# Shaping a minibinder for a DUF3461 protein

A tyrosine on a loop is the landmark of this site on a DUF3461 family protein from Gammaproteobacteria. A 71-residue minibinder starts with helices gathered around it.

Target: MNKSKTNPYPTLNKMGVESPKQIANYYISSINFIDVLRIVYERPKDSYLPSSRTYKFPRVPSSDASEGQKDKEAGVLRTHPMLRSALEELQQIFAARSSKESIAAEILNEIALLEEDIAMRSECLKVLVSKIPAVD

Starting binder: GGLSPEEYQRRRAEFERRKAADPEAYRQFQAWMRDGDSQFEGPPPNPSPSEELVFVERLHEAFLAERARRQ

All structures and outcomes here come from computed predictions, not from measurements. Each step changes the template, the best binder so far. Residues belong to the binder unless marked as the target's.

## Step 1

Problem: The backbones of R34 (helix 2) and G36 (loop) hydrogen-bond to target T54, while F55 (helix 3) touches target L49. What do R34F, G36E and F55M do?

Solution: They bring a large predicted loss, with no reliable placement on the target. Losing glycine's flexibility may disrupt the backbone pairing, though no change is isolated.

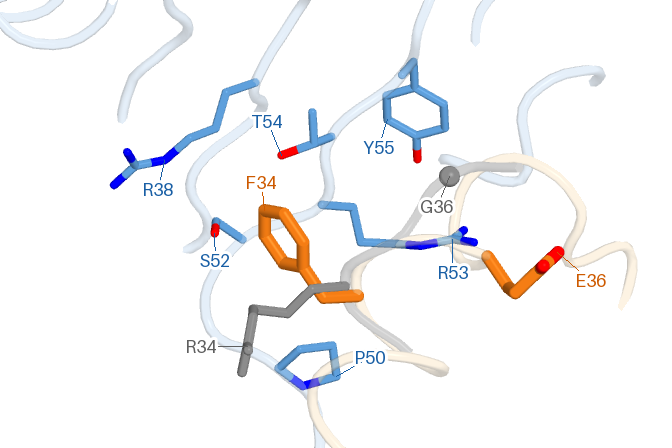
R34F and G36E overlaid on the template's pose near target T54, with old side chains gray, new ones orange and target residues blue. These views use one predicted model apiece and draw its polar contacts as dashes; a bond that most other predictions lack is treated as absent in the text.

## Step 2

Problem: In the loop, Q39 has no lasting contact, G42 grazes target G16 and E18, and P47 brushes target L49. How do Q39M, G42E and P47Y fare?

Solution: They are predicted to be beneficial and enter the template. E42 bonds to the backbone of target G16 and E18 and forms a salt bridge with target R43. Y47 hydrogen-bonds to target Q22 and rests on target L49, while M39 stays unengaged. Longer polar side chains probably extend the loop's reach.

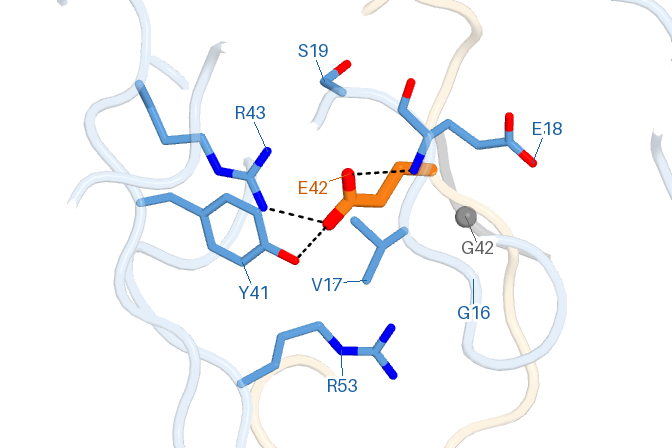
G42E beside target G16, E18 and R43.

## Step 3

Problem: E16 (helix 1) bonds to target Y48, R34 to target T54 and E42 to target R43. What follows from E16M, R34Y and E42K?

Solution: Binding is much less likely, by the model. The binder shifts; Y34 keeps its backbone bond, but M16 loses its hydrogen bond and K42 its salt bridge. Lysine plausibly suits the nearby target arginines poorly.

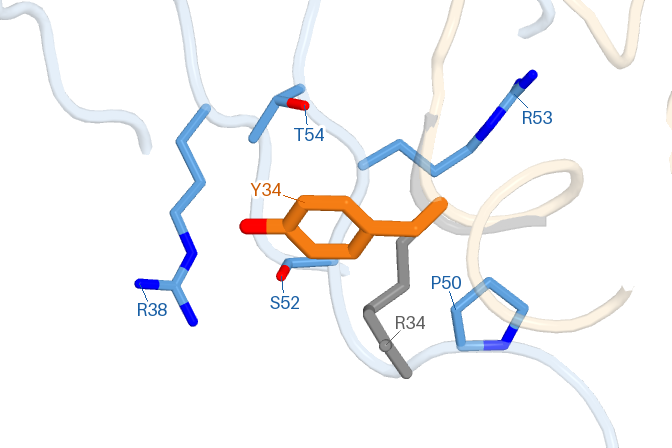
R34Y beside target S52 and T54.

## Step 4

Problem: R12 (helix 1) skims target Y48, loop residue P45 touches target E18, and Y47 bonds to target Q22. What about R12W, P45D and Y47F?

Solution: The set is predicted to be very harmful, although W12 bonds to target Y48 and D45 to the backbone of target Q22. Losing tyrosine's hydroxyl and proline's rigidity may outweigh those additions.

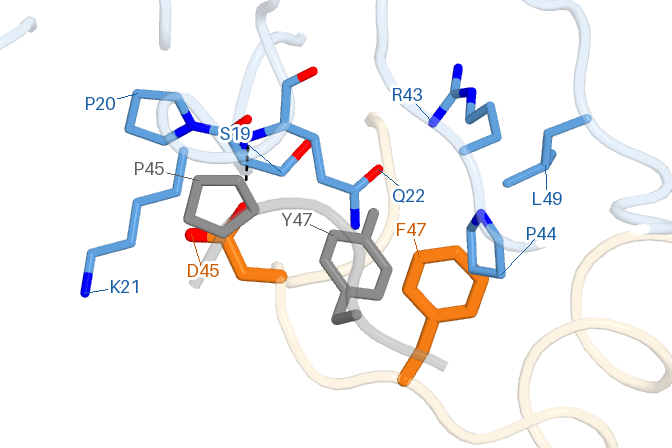
P45D and Y47F near target K21, Q22 and L49.

## Step 5

Problem: R12 grazes target Y48, F15 (helix 1) leans on it, and E52 (helix 3) bonds to its backbone and to target S47. How do R12Y, F15M and E52L compare?

Solution: A large predicted loss follows, leaving the docking uncertain. One likely factor is that leucine cannot reproduce glutamate's hydrogen bonds.

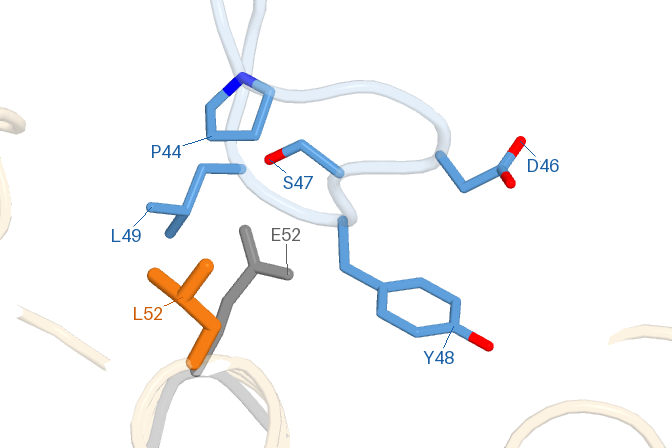
E52L overlaid on the template's pose near target S47 and Y48.

## Step 6

Problem: R12 brushes target Y48, while E16 and E52 hydrogen-bond to it. What happens with R12A, E16V and E52W?

Solution: They are predicted to be severely damaging, and no dependable complex emerges. Removing both carboxylates presumably deprives the target loop of polar partners.

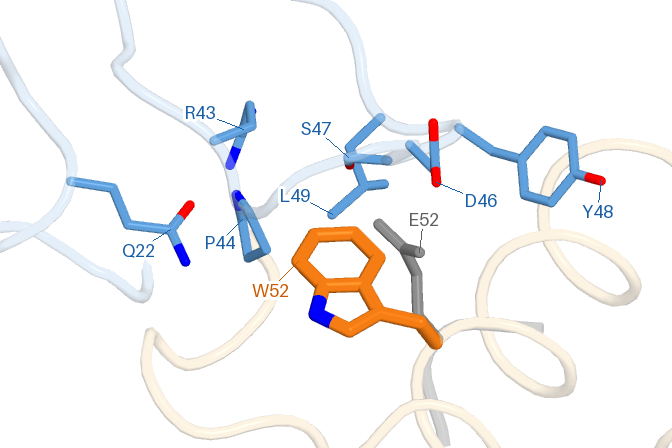
E52W overlaid on the template's pose near target S47, Y48 and L49.

## Step 7

Problem: M33 (helix 2) touches target P50 and bonds through its backbone to target R53; G36 pairs with target T54. What do M33L and G36R bring?

Solution: The variant is far less likely to bind, by the model. L33 still meets target P50, but both positions lose their backbone bonds. As in step 1, this turn may need glycine.

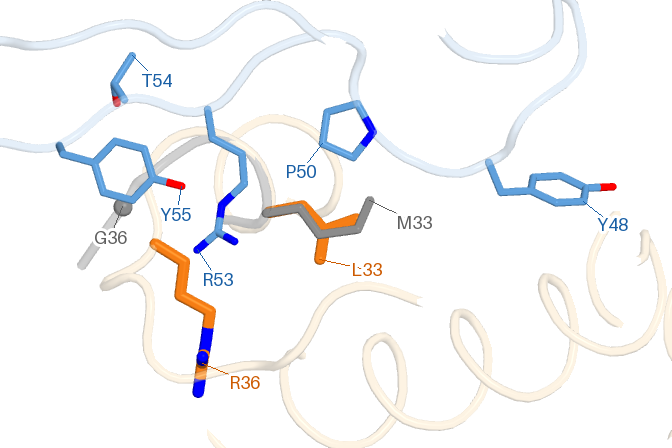
M33L and G36R near target P50, R53 and T54.

## Step 8

Problem: F15 lies against target Y48, and M33 against target P50. What is the effect of F15I and M33W?

Solution: The predicted loss is large. I15 keeps its contact and W33 spreads onto target L49 and R53, but G36 releases target T54 and F40 leaves target R53. The bulky indole may displace the binder's loop.

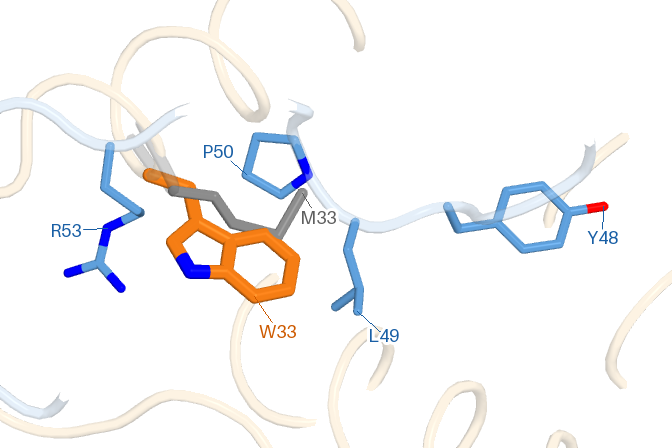
M33W beside target L49, P50 and R53.

## Step 9

Problem: F15 contacts target Y48, and loop residue F40 rests on target R53. How do F15Y and F40P fare?

Solution: The pair is predicted to be advantageous and is carried forward. Y15 stays against target Y48, now joined by R12. P40 only grazes the target, but D37 reaches target Y55 and the backbone of target K56. Proline may set the loop along that strand, though either change could be responsible.

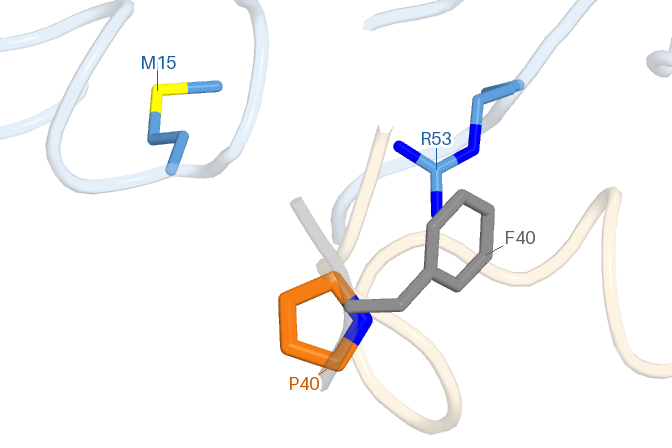
F40P near target M15 and R53.

## Step 10

Problem: R12 now bonds to target Y48, E42 pairs with target R43 and R53, and Y47 bonds to target Q22. What about R12K, E42D and Y47R?

Solution: They are predicted to be strongly deleterious. K12 loses the hydrogen bond, D42 keeps target R53 but misses target Y41 and R43, and R47 sits near target R43. Shorter reach and charge repulsion are plausible causes.

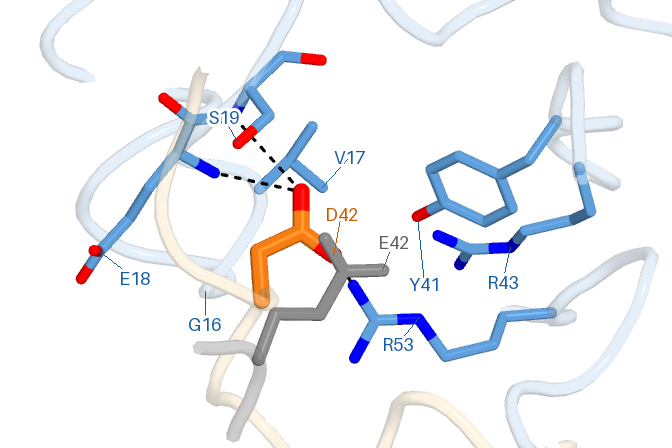
E42D among target Y41, R43 and R53.

## Step 11

Problem: R12 bonds to target Y48, loop residue D35 skims target T54, and E42 bridges target arginines. What comes of R12E, D35I and E42Y?

Solution: By the model, binding becomes much less likely, and the binder cannot be placed reliably. Tyrosine's inability to form salt bridges may contribute.

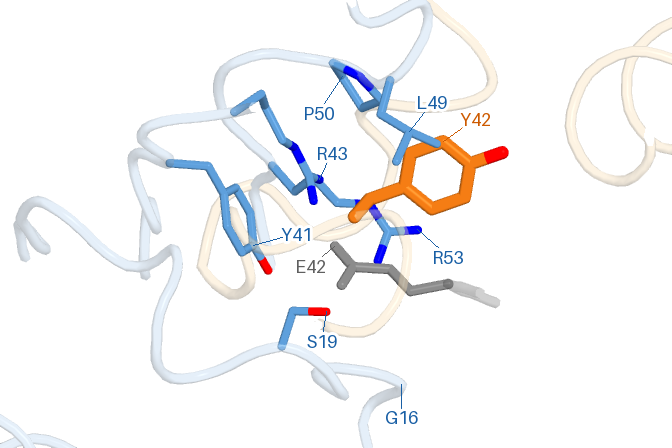
E42Y overlaid on the template's pose near target R43 and R53.

## Step 12

Problem: Neither Q30 (helix 2) nor L59 (helix 3) touches the target consistently. What do Q30M and L59K do?

Solution: They yield a predicted gain and join the template. M30 and R34 settle against target P50, while K59 makes no regular contact. Methionine probably suits proline's nonpolar ring; the contacts reveal no role for lysine.

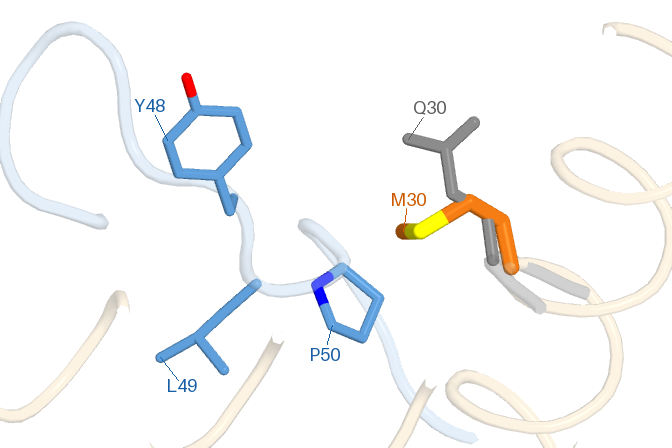
Q30M beside target P50.

## Step 13

Problem: E42 bonds to target Y41 and R53, while P45 brushes target E18 and S19. How do E42N and P45Y compare?

Solution: The pair is predicted to be highly damaging. N42 holds only target G16, and Y45 engages target Q22 as Y47 lets go of it. The ring's new contacts apparently cannot offset the lost charge or loop stiffness.

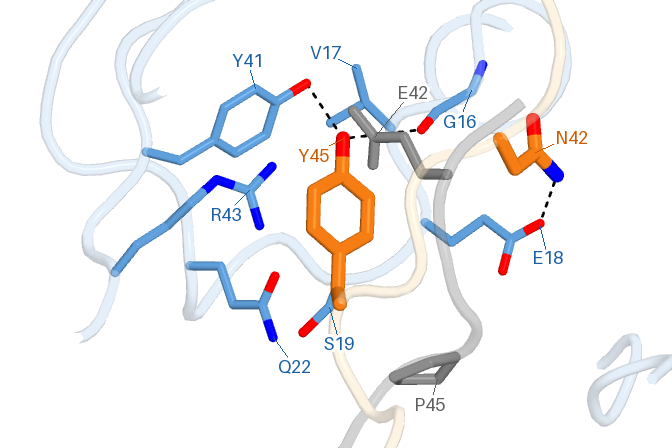
E42N and P45Y near target G16, E18 and Q22.

## Step 14

Problem: Y15 touches target Y48, E42 pairs with target R53, and E52 bonds to target S47. What follows from Y15F, E42N and E52V?

Solution: A large predicted loss results, with no trustworthy arrangement. Earlier templates carry F15, so the missing glutamates are the likelier explanation.

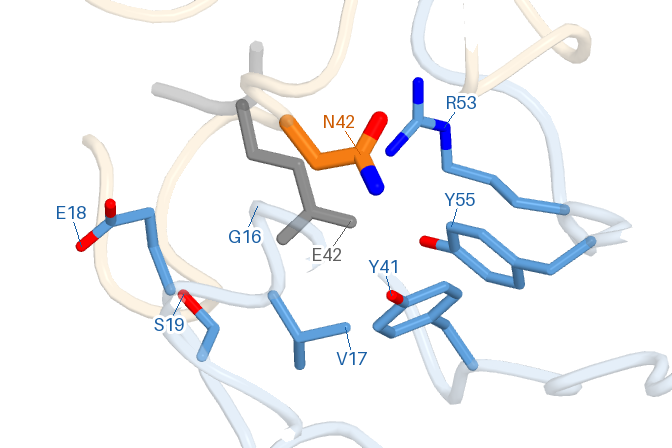
E42N overlaid on the template's pose near target Y41 and R53.

## Step 15

Problem: R12 bonds to target Y48, Y26 (helix 2) grazes it, and V56 (helix 3) contacts target Y48 and L49. What happens with R12M, Y26H and V56S?

Solution: They are predicted to be very harmful, and the binder's position becomes uncertain. Serine may be too small and polar for this nonpolar patch, and methionine lacks arginine's hydrogen-bond donors.

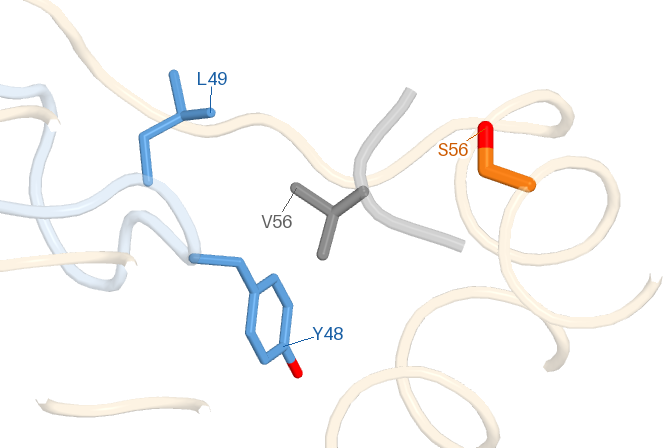
V56S overlaid on the template's pose near target Y48 and L49.

## Step 16

Problem: The backbones of G36 and P40 bond to target T54 and R53, respectively. What do G36M and P40V bring?

Solution: The model finds this variant far less likely to bind. M36 touches target R53, but both backbone bonds disappear, as do the contacts of D37. Glycine and proline probably shape the loop to fit the target strand.

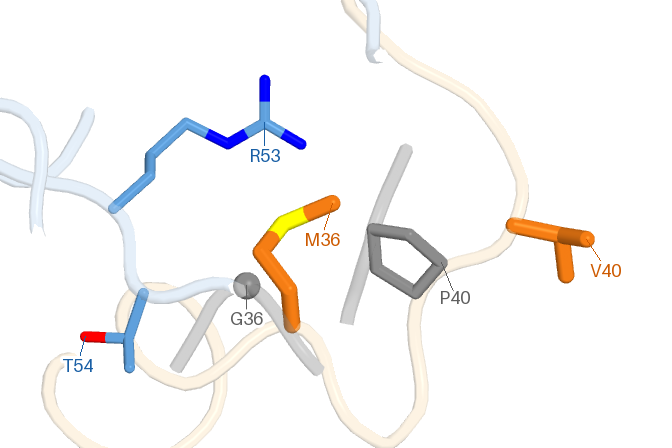
G36M and P40V near target R53 and T54, with the old binder overlaid on the new pose.

## What this target wants

The best design comes from step 12 and carries F15Y, Q30M, Q39M, F40P, G42E, P47Y and L59K. By the model, it is far more likely to bind than the start, and its interface is confidently predicted.

Final binder: GGLSPEEYQRRRAEYERRKAADPEAYRQFMAWMRDGDSMPEEPPPNYSPSEELVFVERKHEAFLAERARRQ

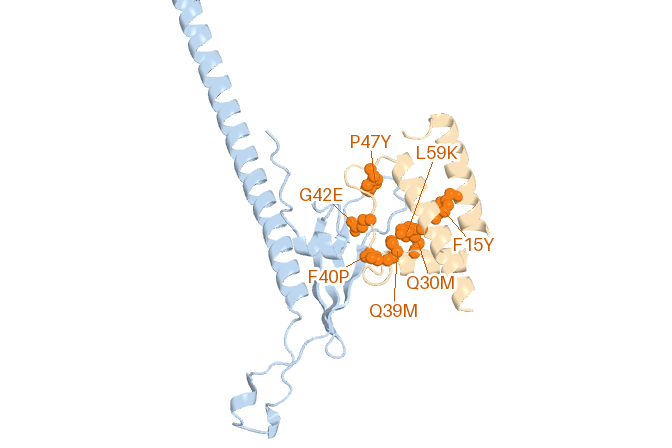
The final complex, with the target pale blue, the binder pale orange and changed side chains as orange spheres.

Because changes come in groups, individual preferences are inferences. The predictions favor surrounding target Y48 and L49 with hydrogen-bonding side chains (R12, E16, E52), an aromatic ring at 15, and nonpolar packing from P43, L53, F55 and V56. Flexible methionines at 30 and 33 suit target P50.

In the binder's loop, they favor G36 and P40 for backbone bonds to target T54 and R53, a long acidic side chain at 42 for target Y41 and R53, and tyrosine at 47 for target Q22 and L49. They disfavor sets that give position 36 a side chain, replace E42 or E52, crowd position 33, or put positive charge near target R43.